# Substitutions in a minibinder for an Activator of Hsp90 ATPase 1 family protein

The target is an Activator of Hsp90 ATPase 1 family protein from Actinomycetes.

Target sequence: MTKREPTGRVAATAAGRALLLERYFDADIDEVWASITESDRTARWFGRWTGTPGVGAEVMVTMGFEEGSPTMPMTITACEPPRRLCLQATDEYGEWNLEVLIDRDGERTRLTFLHHLGAGTDPGETGPGWEFYLDALVAAEAGRSLPDFDEGYFPGMVAYYRGE

Starting binder: GSPFNPFNQYFERFIRRVIRRLYRQGIKSRFDYLADLSSKEIHEKLMSDPEFRKELYDFLASKLTDPDELYALTSNMKLDAERAAQ

Computed backbone of the complex, before any changes:
């Protein structure tokens, strides 16, 4: 079995700890922004969404790559096109505070993903999922088949994120 | 499962995958039927029946040899115990 290597880390930020992952694209900043904000694009790697977007607005995301295609409400807490998007979500067990930053890194576009961790949040539980979804984003942008979550993400990445 | 993992019910998918693998290896148990359930159905059974959950986890711990799988299982057992104590 091919083992995937985790790419992210837990970092200190002004707001506390965050899970931080980066991905690089040959596409322009505006193209990468479209990939994470337009519903027909997010449907290719994460989930189609509905609702009227805007800072403070709640949109409904259908997680089409997860069993049963669950819907998740997400609130847009900041939107500074084409460079910054912040989202908040709450599920039965807690709160997700997400931040996406897009900038140039030489001739490539860099996407920086941050999941701002609350007290008691275990990076070993969140890291593998975001590794998968960001790899899915890269694959969708490249026109390649998406990865399989069961191949190399969980449980293989758990120890790395817990700091073994 | 973990409440903060963006991939829904990843632990229940893991359980189902392991049960299927053990069955193919000739290791049969009263847990074999989980292979035919959705991850949501597995989740509901685990949440509603703490005795079943403990017996399942003990069984898996006795059969798993892969360090990553054992680590994920024992880590989840710790989280369950902590949440139950609240």
């Amino acid at each position: 079995m091919t083992k995937r290597e985790p790419t992210g880390r837990v970092a200190a930020t002004a707001a506390g700890r965050a899970l931080l992952l980066e991905r690089y694209f040959d596409a322009d900043i505006d193209e990468v922004w479209a990939s994470i904000t337009e519903s027909d694009r997010t449907a290719r790697w994460f989930g189609r969404w509905t609702g009227t977007p805007g800072v403070g607005a709640e949109v409904m995301v259908t997680m089409g790559f997860e069993e049963g295609s669950p819907t998740m409400p997400m609130t847009i807490t900041a939107c500074e096109p084409p460079r910054r998007l912040c989202l908040q979500a709450t599920d039965e067990y807690g709160e997700w505070n997400l931040e996406v930053l897009i900038d140039r890194d030489g001739e490539r576009t860099r996407l920086t993903f941050l999941h701002h961790l609350g007290a008691g949040t275990d990076p070993g539980e969140t890291g593998p999922g975001w590794e998968f979804y960001l790899d899915a984003l890269v694959a969708a942008e490249a026109g390649r088949s998406l990865p399989d979550f069961d191949e190399g993400y969980f449980p293989g990445m758990v120890a790395y994120y817990r700091g073994e | 499962g973990s409440p903060f993992n963006p991939f829904n019910q990843y632990f229940e998918r893991f359980i189902r995958r392991v049960i299927r693998r053990l069955y193919r290896q000739g290791i049969k148990s009263r847990f074999d039927y989980l292979a035919d359930l959705s991850s949501k159905e597995i989740h509901e059974k685990l949440m509603s029946d703490p005795e079943f959950r403990k017996e399942l986890y003990d069984f898996l711990a006795s059969k798993l040899t892969d360090p990553d799988e054992l680590y994920a299982l024992t880590s989840n057992m710790k989280l369950d115990a902590e949440r139950a104590a609240q």

All structures and binding changes here are computed predictions, not measurements.

## N5Q+F14Y+Y71H

The binder's N5 hydrogen-bonds to the backbone of target E125. Its F14 rests on target F154 and P155, and its Y71 on V158, A159, R162 and E164.

The binder bearing N5Q+F14Y+Y71H is predicted to underperform the starting design. The pose shifts, Q5 has no stable partner, and Y14 keeps only F154. H71 hydrogen-bonds to E164 but leaves V158 and R162. Thinner packing may be the cost, though no single substitution can be blamed.

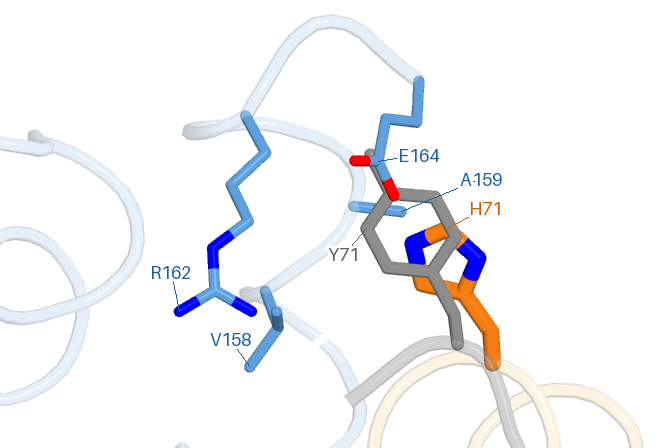
Y71H near target V158, A159, R162 and E164, with the old side chain gray, the new one orange and target residues blue. Throughout, dashed lines are the polar contacts of just the one model drawn; the text counts only contacts that most of the models share.

## P3F+P6L

Binder P3, in the N-terminal loop, touches target Y93. P6, in the first helix, sits against target W96, T126, G129, W130 and Y133.

This variant has a predicted affinity similar to the starting design's. The binder repositions, with F3 around target M72 and D91, and L6 against E66, F132, Y133 and F149. It seems to trade one set of contacts for a comparable one.

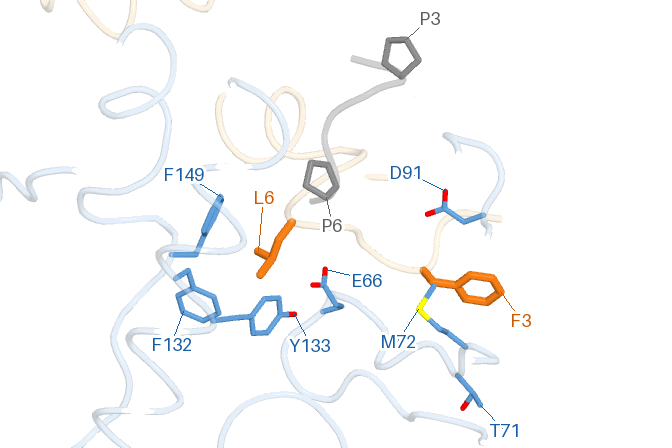
P3F+P6L near target E66, M72, D91 and Y133, with the old binder overlaid on the new pose.

## P3L

Here only P3, the loop proline beside target Y93, changes.

With P3L introduced, binding is predicted to improve greatly, making this the best design so far. L3 merely grazes target D91 and E92, which hardly explains the gain. The pose shifts, however, bringing binder N5 onto target W96, P6 onto E66 and F7 onto T126. Removing the rigid proline may let these neighbors settle differently.

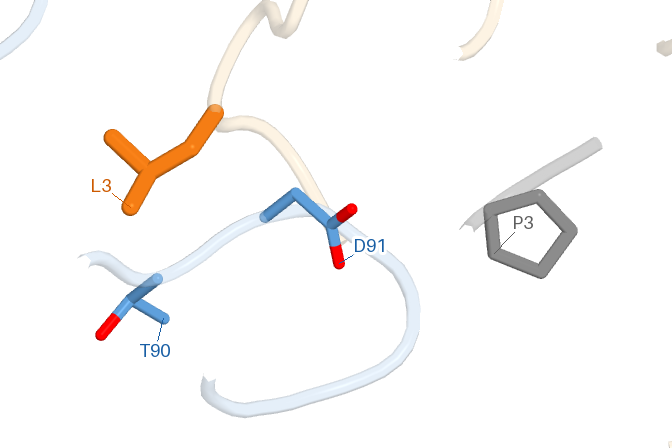
P3L near target T90 and D91, with the old binder overlaid on the new pose.

## N5F

In the P3L design, the binder's loop residue N5 lies against target W96.

The N5F mutant is expected to preserve binding at about the same level, and it is not kept. F5 enters a hydrophobic pocket of target F46, M63, M72, M74, W96 and W130. But the pose moves, and binder F7 loses target T126 and G129, perhaps canceling the benefit of filling the pocket.

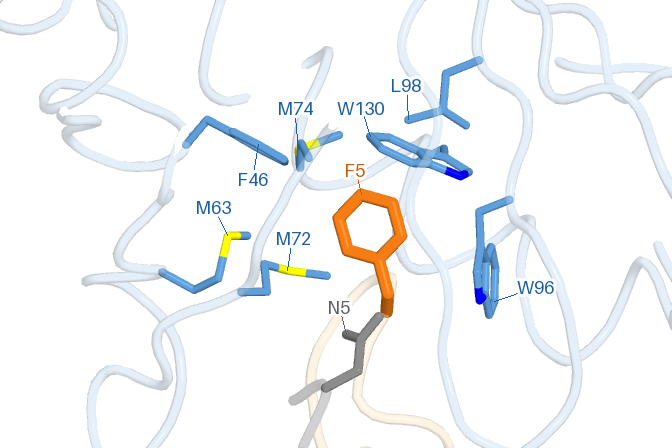
N5F among target F46, M63, M72, W96 and W130, with the old binder overlaid on the new pose.

## R16N+S75K+L79K

Binder R16 forms a salt bridge with target E67. In the binder's last helix, S75 hydrogen-bonds to target R162 and L79 leans on D122.

For this binder, R16N+S75K+L79K is predicted to hinder binding severely. Both lysines find salt bridges, K75 with target D122 and E125, and K79 with E125. Yet the links to E67 and R162 vanish, and the shifted pose costs binder Y10 its packing on target E66 and E125. The new charge pairs apparently cannot compensate.

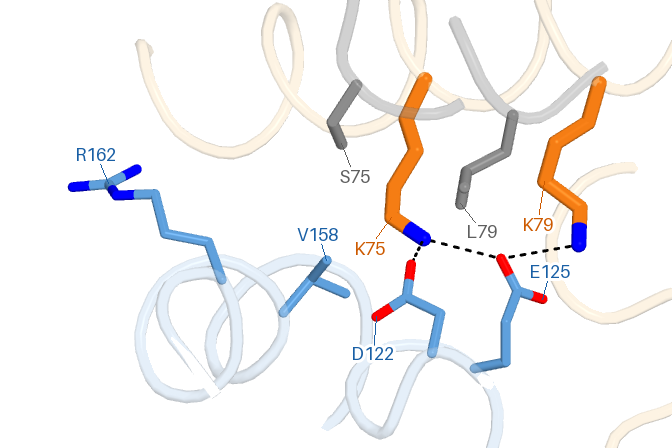
S75K+L79K near target D122, E125, V158 and R162.

## L3M+E12Y

Binder L3 only brushes target D91 and E92, while E12, in the first helix, lies near the target's similarly negative E125.

The binder bearing L3M+E12Y is predicted to outperform the best design so far and takes its place. M3 lightly touches target E92 and Y93, and Y12 has no lasting contact. Relief of charge repulsion is a plausible reason, although neither substitution is tested alone.

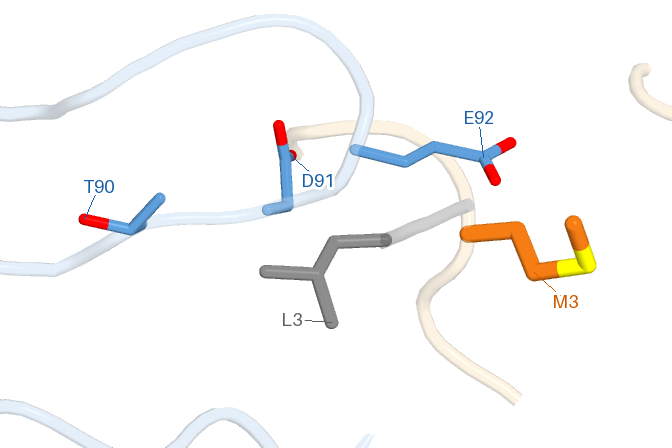
L3M beside target T90, D91 and E92.

## Y10F

Y10, in the binder's first helix, hydrogen-bonds to target E66 and, through the backbone, to E125. It packs against both, along with G129, F149 and F154.

Variant Y10F has lower predicted affinity than the best design so far. The ring still meets G129, F149 and F154 and adds P128, but it loses both glutamates. Since phenylalanine lacks only the hydroxyl, that group probably helps secure the ring between acidic and aromatic neighbors.

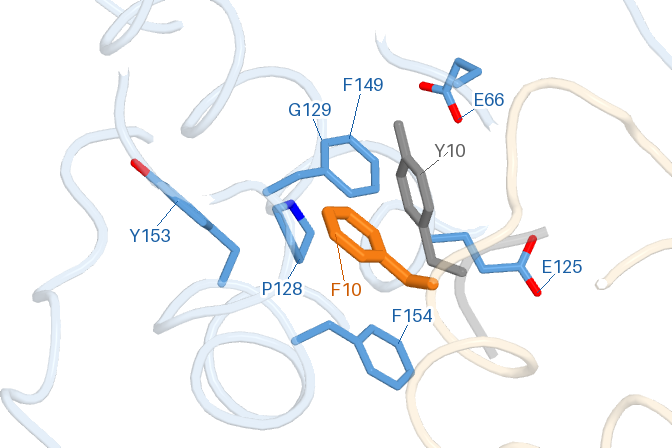
Y10F among target E66, E125, G129, F149 and F154.

## F7D+R16W+E69Y

Binder F7 nestles against target W96, E125, G129, W130 and Y133. R16 pairs with target E67, and E69 touches P155.

With these substitutions, binding is expected to weaken sharply. The complex cannot be modelled with confidence, so the new contacts are unknown. Aspartate would put a charge in a largely aromatic pocket, and tryptophan cannot form the E67 salt bridge. Either could contribute, as could E69Y.

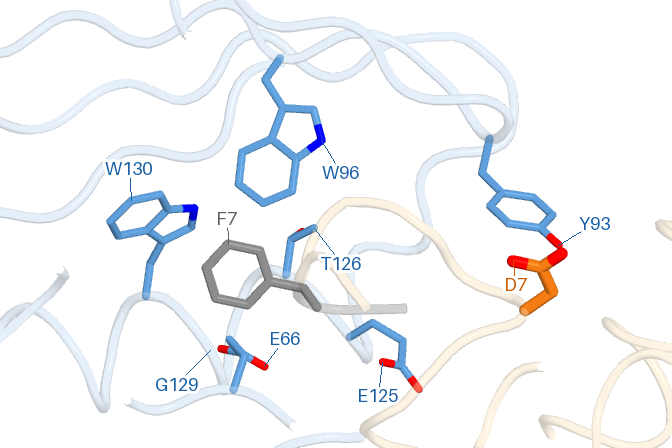
F7D near target W96, E125, W130 and Y133, with the variant overlaid on the earlier design's pose.

## M3L+F4S+R16K

The binder's M3 makes glancing contact with target E92 and Y93, and F4 with Y93. R16 bridges to target E67.

This mutant shows enhanced predicted binding and becomes the best design so far. L3 packs against E92 and Y93, S4 makes a backbone hydrogen bond to E92, and K16 keeps the salt bridge. Binder N8 also gains a hydrogen bond to target D91. Shedding an underused aromatic ring may help the loop fit this acidic edge, but the three substitutions share the credit.

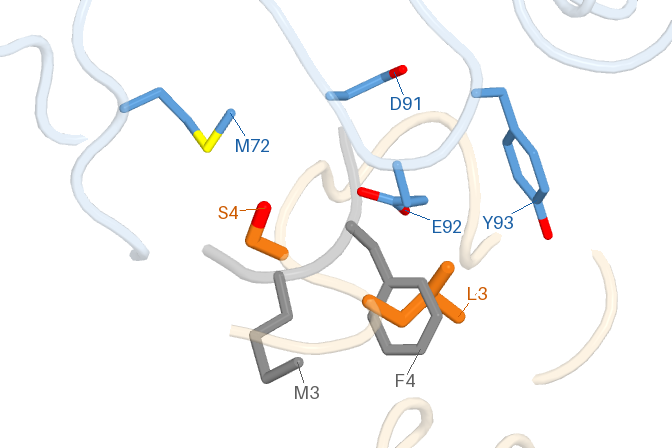
M3L+F4S near target M72, D91, E92 and Y93.

## N8S+Y10F

Binder N8 now hydrogen-bonds to target D91 and E92 and rests against E92 and Y93. Y10 still hydrogen-bonds to target E66.

For this binder, N8S+Y10F is predicted to hinder binding badly. S8 holds no steady contact, F10 loses target E66 and E125, and binder L3 and S4 let go of E92. The drop exceeds the earlier one for Y10F alone, suggesting that serine is too short to replace N8, though the parent designs differ.

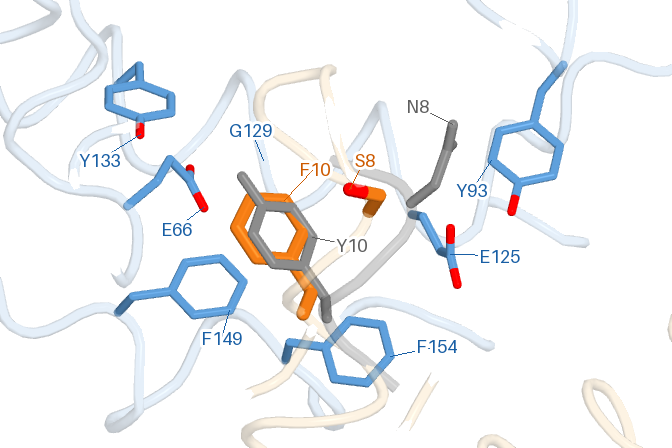
N8S+Y10F near target E66, Y93, E125, F149 and F154.

## L3R+N5H+Y10D

Binder L3 lies on target E92 and Y93. N5 packs against target M72, D91 and W96 and hydrogen-bonds to D91, while Y10 reaches from E66 to F149 and F154.

The binder bearing all three substitutions is predicted to fall far short of the best design so far. R3 scarcely reaches D91, and H5 touches only Y93. D10 still meets the two phenylalanines but puts a negative charge beside E66. That repulsion and the loosened loop probably both matter.

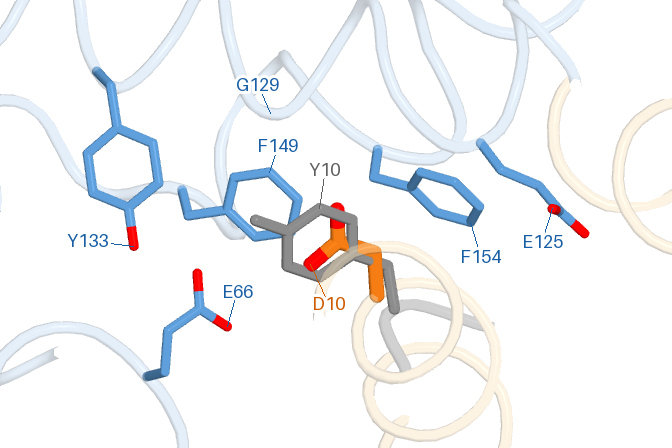
Y10D among target E66, E125, F149 and F154.

## R13N

R13, on the binder's first helix, lies against target F149 and forms a salt bridge with D150.

Variant R13N has much lower predicted affinity. N13 loses both partners and only skims target E67, and the binder's loop slips off target E92 and M72. As the sole substitution, it shows how much the model depends on this arginine, probably for both its reach and its charge.

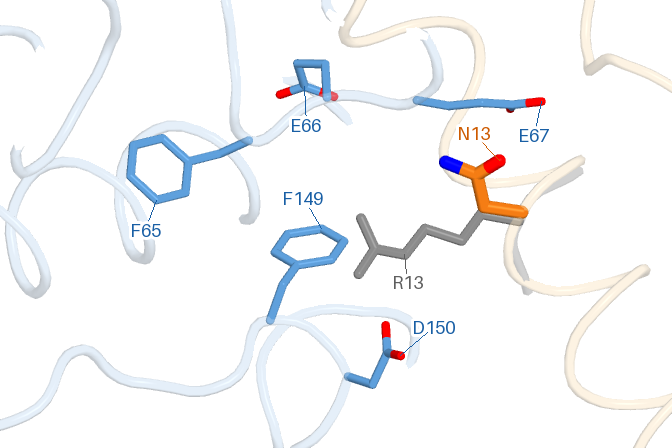
R13N near target E66, E67, F149 and D150.

## N5F+Y10F+L37Q

Binder N5 and Y10 hydrogen-bond to target D91 and E66, respectively. L37, in a later loop, just reaches target E67.

If these substitutions are introduced, binding is expected to weaken greatly. F10 loses the E66 bond and Q37 finds no stable partner. F5 touches target M72 and makes a backbone hydrogen bond to D91, without filling the pocket it occupied earlier. Binder L3 and S4 also leave target E92, so a disturbed loop may compound the missing hydroxyl.

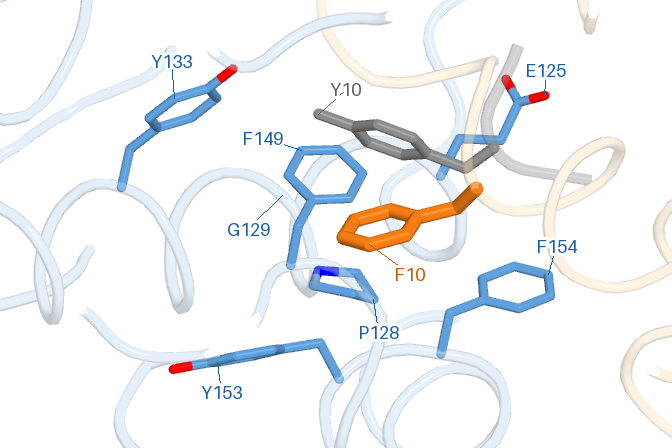
Y10F near target E125, P128, G129, F149 and F154.

## R17G+Y71M

Binder R17 forms a salt bridge with target D150 and hydrogen-bonds to the backbone of F154. Y71 covers V158 and A159 on a target helix.

In this mutant, predicted binding is strongly diminished. G17 makes no lasting contact, M71 keeps only A159, and the pose shifts. Glycine removes the arginine's interactions and may destabilize the binder's first helix, though Y71M could also contribute.

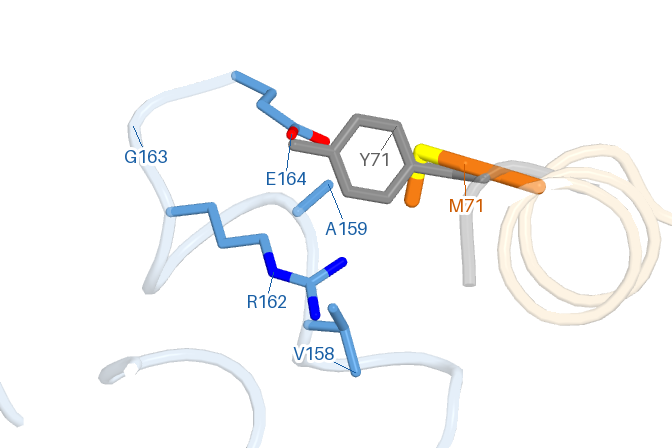
Y71M near target V158, A159 and R162.

## Y10F+S39T

Binder Y10 hydrogen-bonds to target E66, and S39, in the third helix, holds neighboring E67 through backbone and side-chain hydrogen bonds.

For this binder, Y10F+S39T is predicted to hinder binding. T39 keeps both bonds and adds packing against E67, whereas F10 gives up target E66 and E125 for P128 and Y153. The missing hydroxyl is the likelier cause.

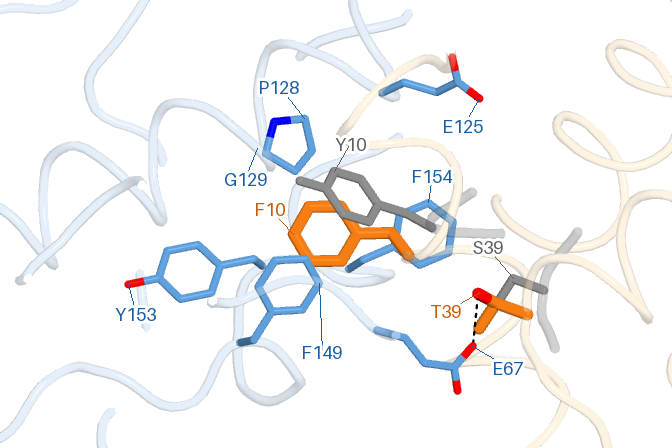
Y10F+S39T near target E67, P128, F149 and F154.

## Y10F

Y10, the binder's link to target E66, is again replaced alone, now in the design carrying M3L+F4S+R16K.

The binder bearing Y10F is predicted to underperform that design. F10 retains target E125, G129, F149 and F154 but loses E66. Binder R13 picks up a salt bridge to E66, apparently without making up the difference. The same result in two backgrounds supports a role for the hydroxyl.

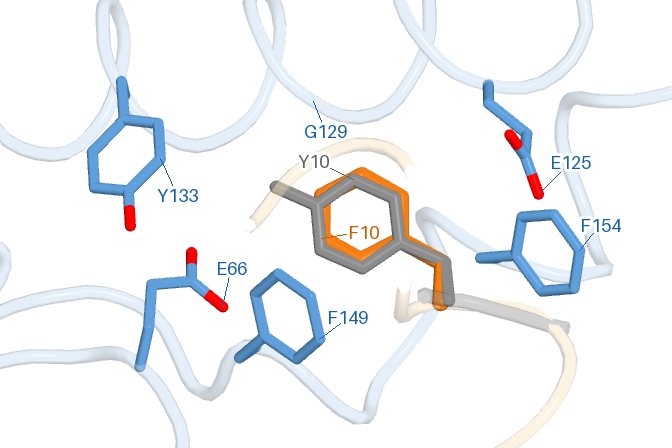
Y10F among target E66, E125, G129, F149 and F154.

## What the target wants

The best design overall carries P3L+F4S+E12Y+R16K. Its interface is modelled confidently, and its predicted binding is far better than the starting design's.

Final binder: GSLSNPFNQYFYRFIKRVIRRLYRQGIKSRFDYLADLSSKEIHEKLMSDPEFRKELYDFLASKLTDPDELYALTSNMKLDAERAAQ

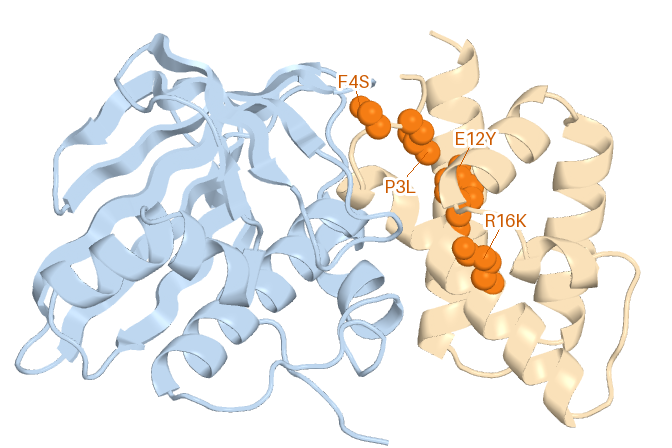
The final complex, with the target pale blue, the binder pale orange and side chains that differ from the start as orange spheres.

The predictions favor a first helix that combines aromatic packing with positive charge. The clearest preferences are tyrosine at binder position 10, whose hydroxyl reaches target E66, and arginine at 13, which pairs with target D150. Evidence from combined substitutions also supports F7 against target W96, W130 and Y133, R17 at D150, and lysine or arginine at 16 facing E67.

In the N-terminal loop, the models prefer leucine to proline at position 3, with polar S4, N5 and nearby N8 along target D91 and E92. Further along the binder, F14 and Y71 provide aromatic cover for target F154, P155, V158 and A159, and S39 or a threonine can hydrogen-bond to E67, though none is tested alone.

The predictions argue against acidic side chains at binder positions 7, 10 and probably 12, and against shortening the residues that reach the target's carboxylates. They also give no reward for extra hydrophobic bulk or new salt bridges when these displace existing contacts.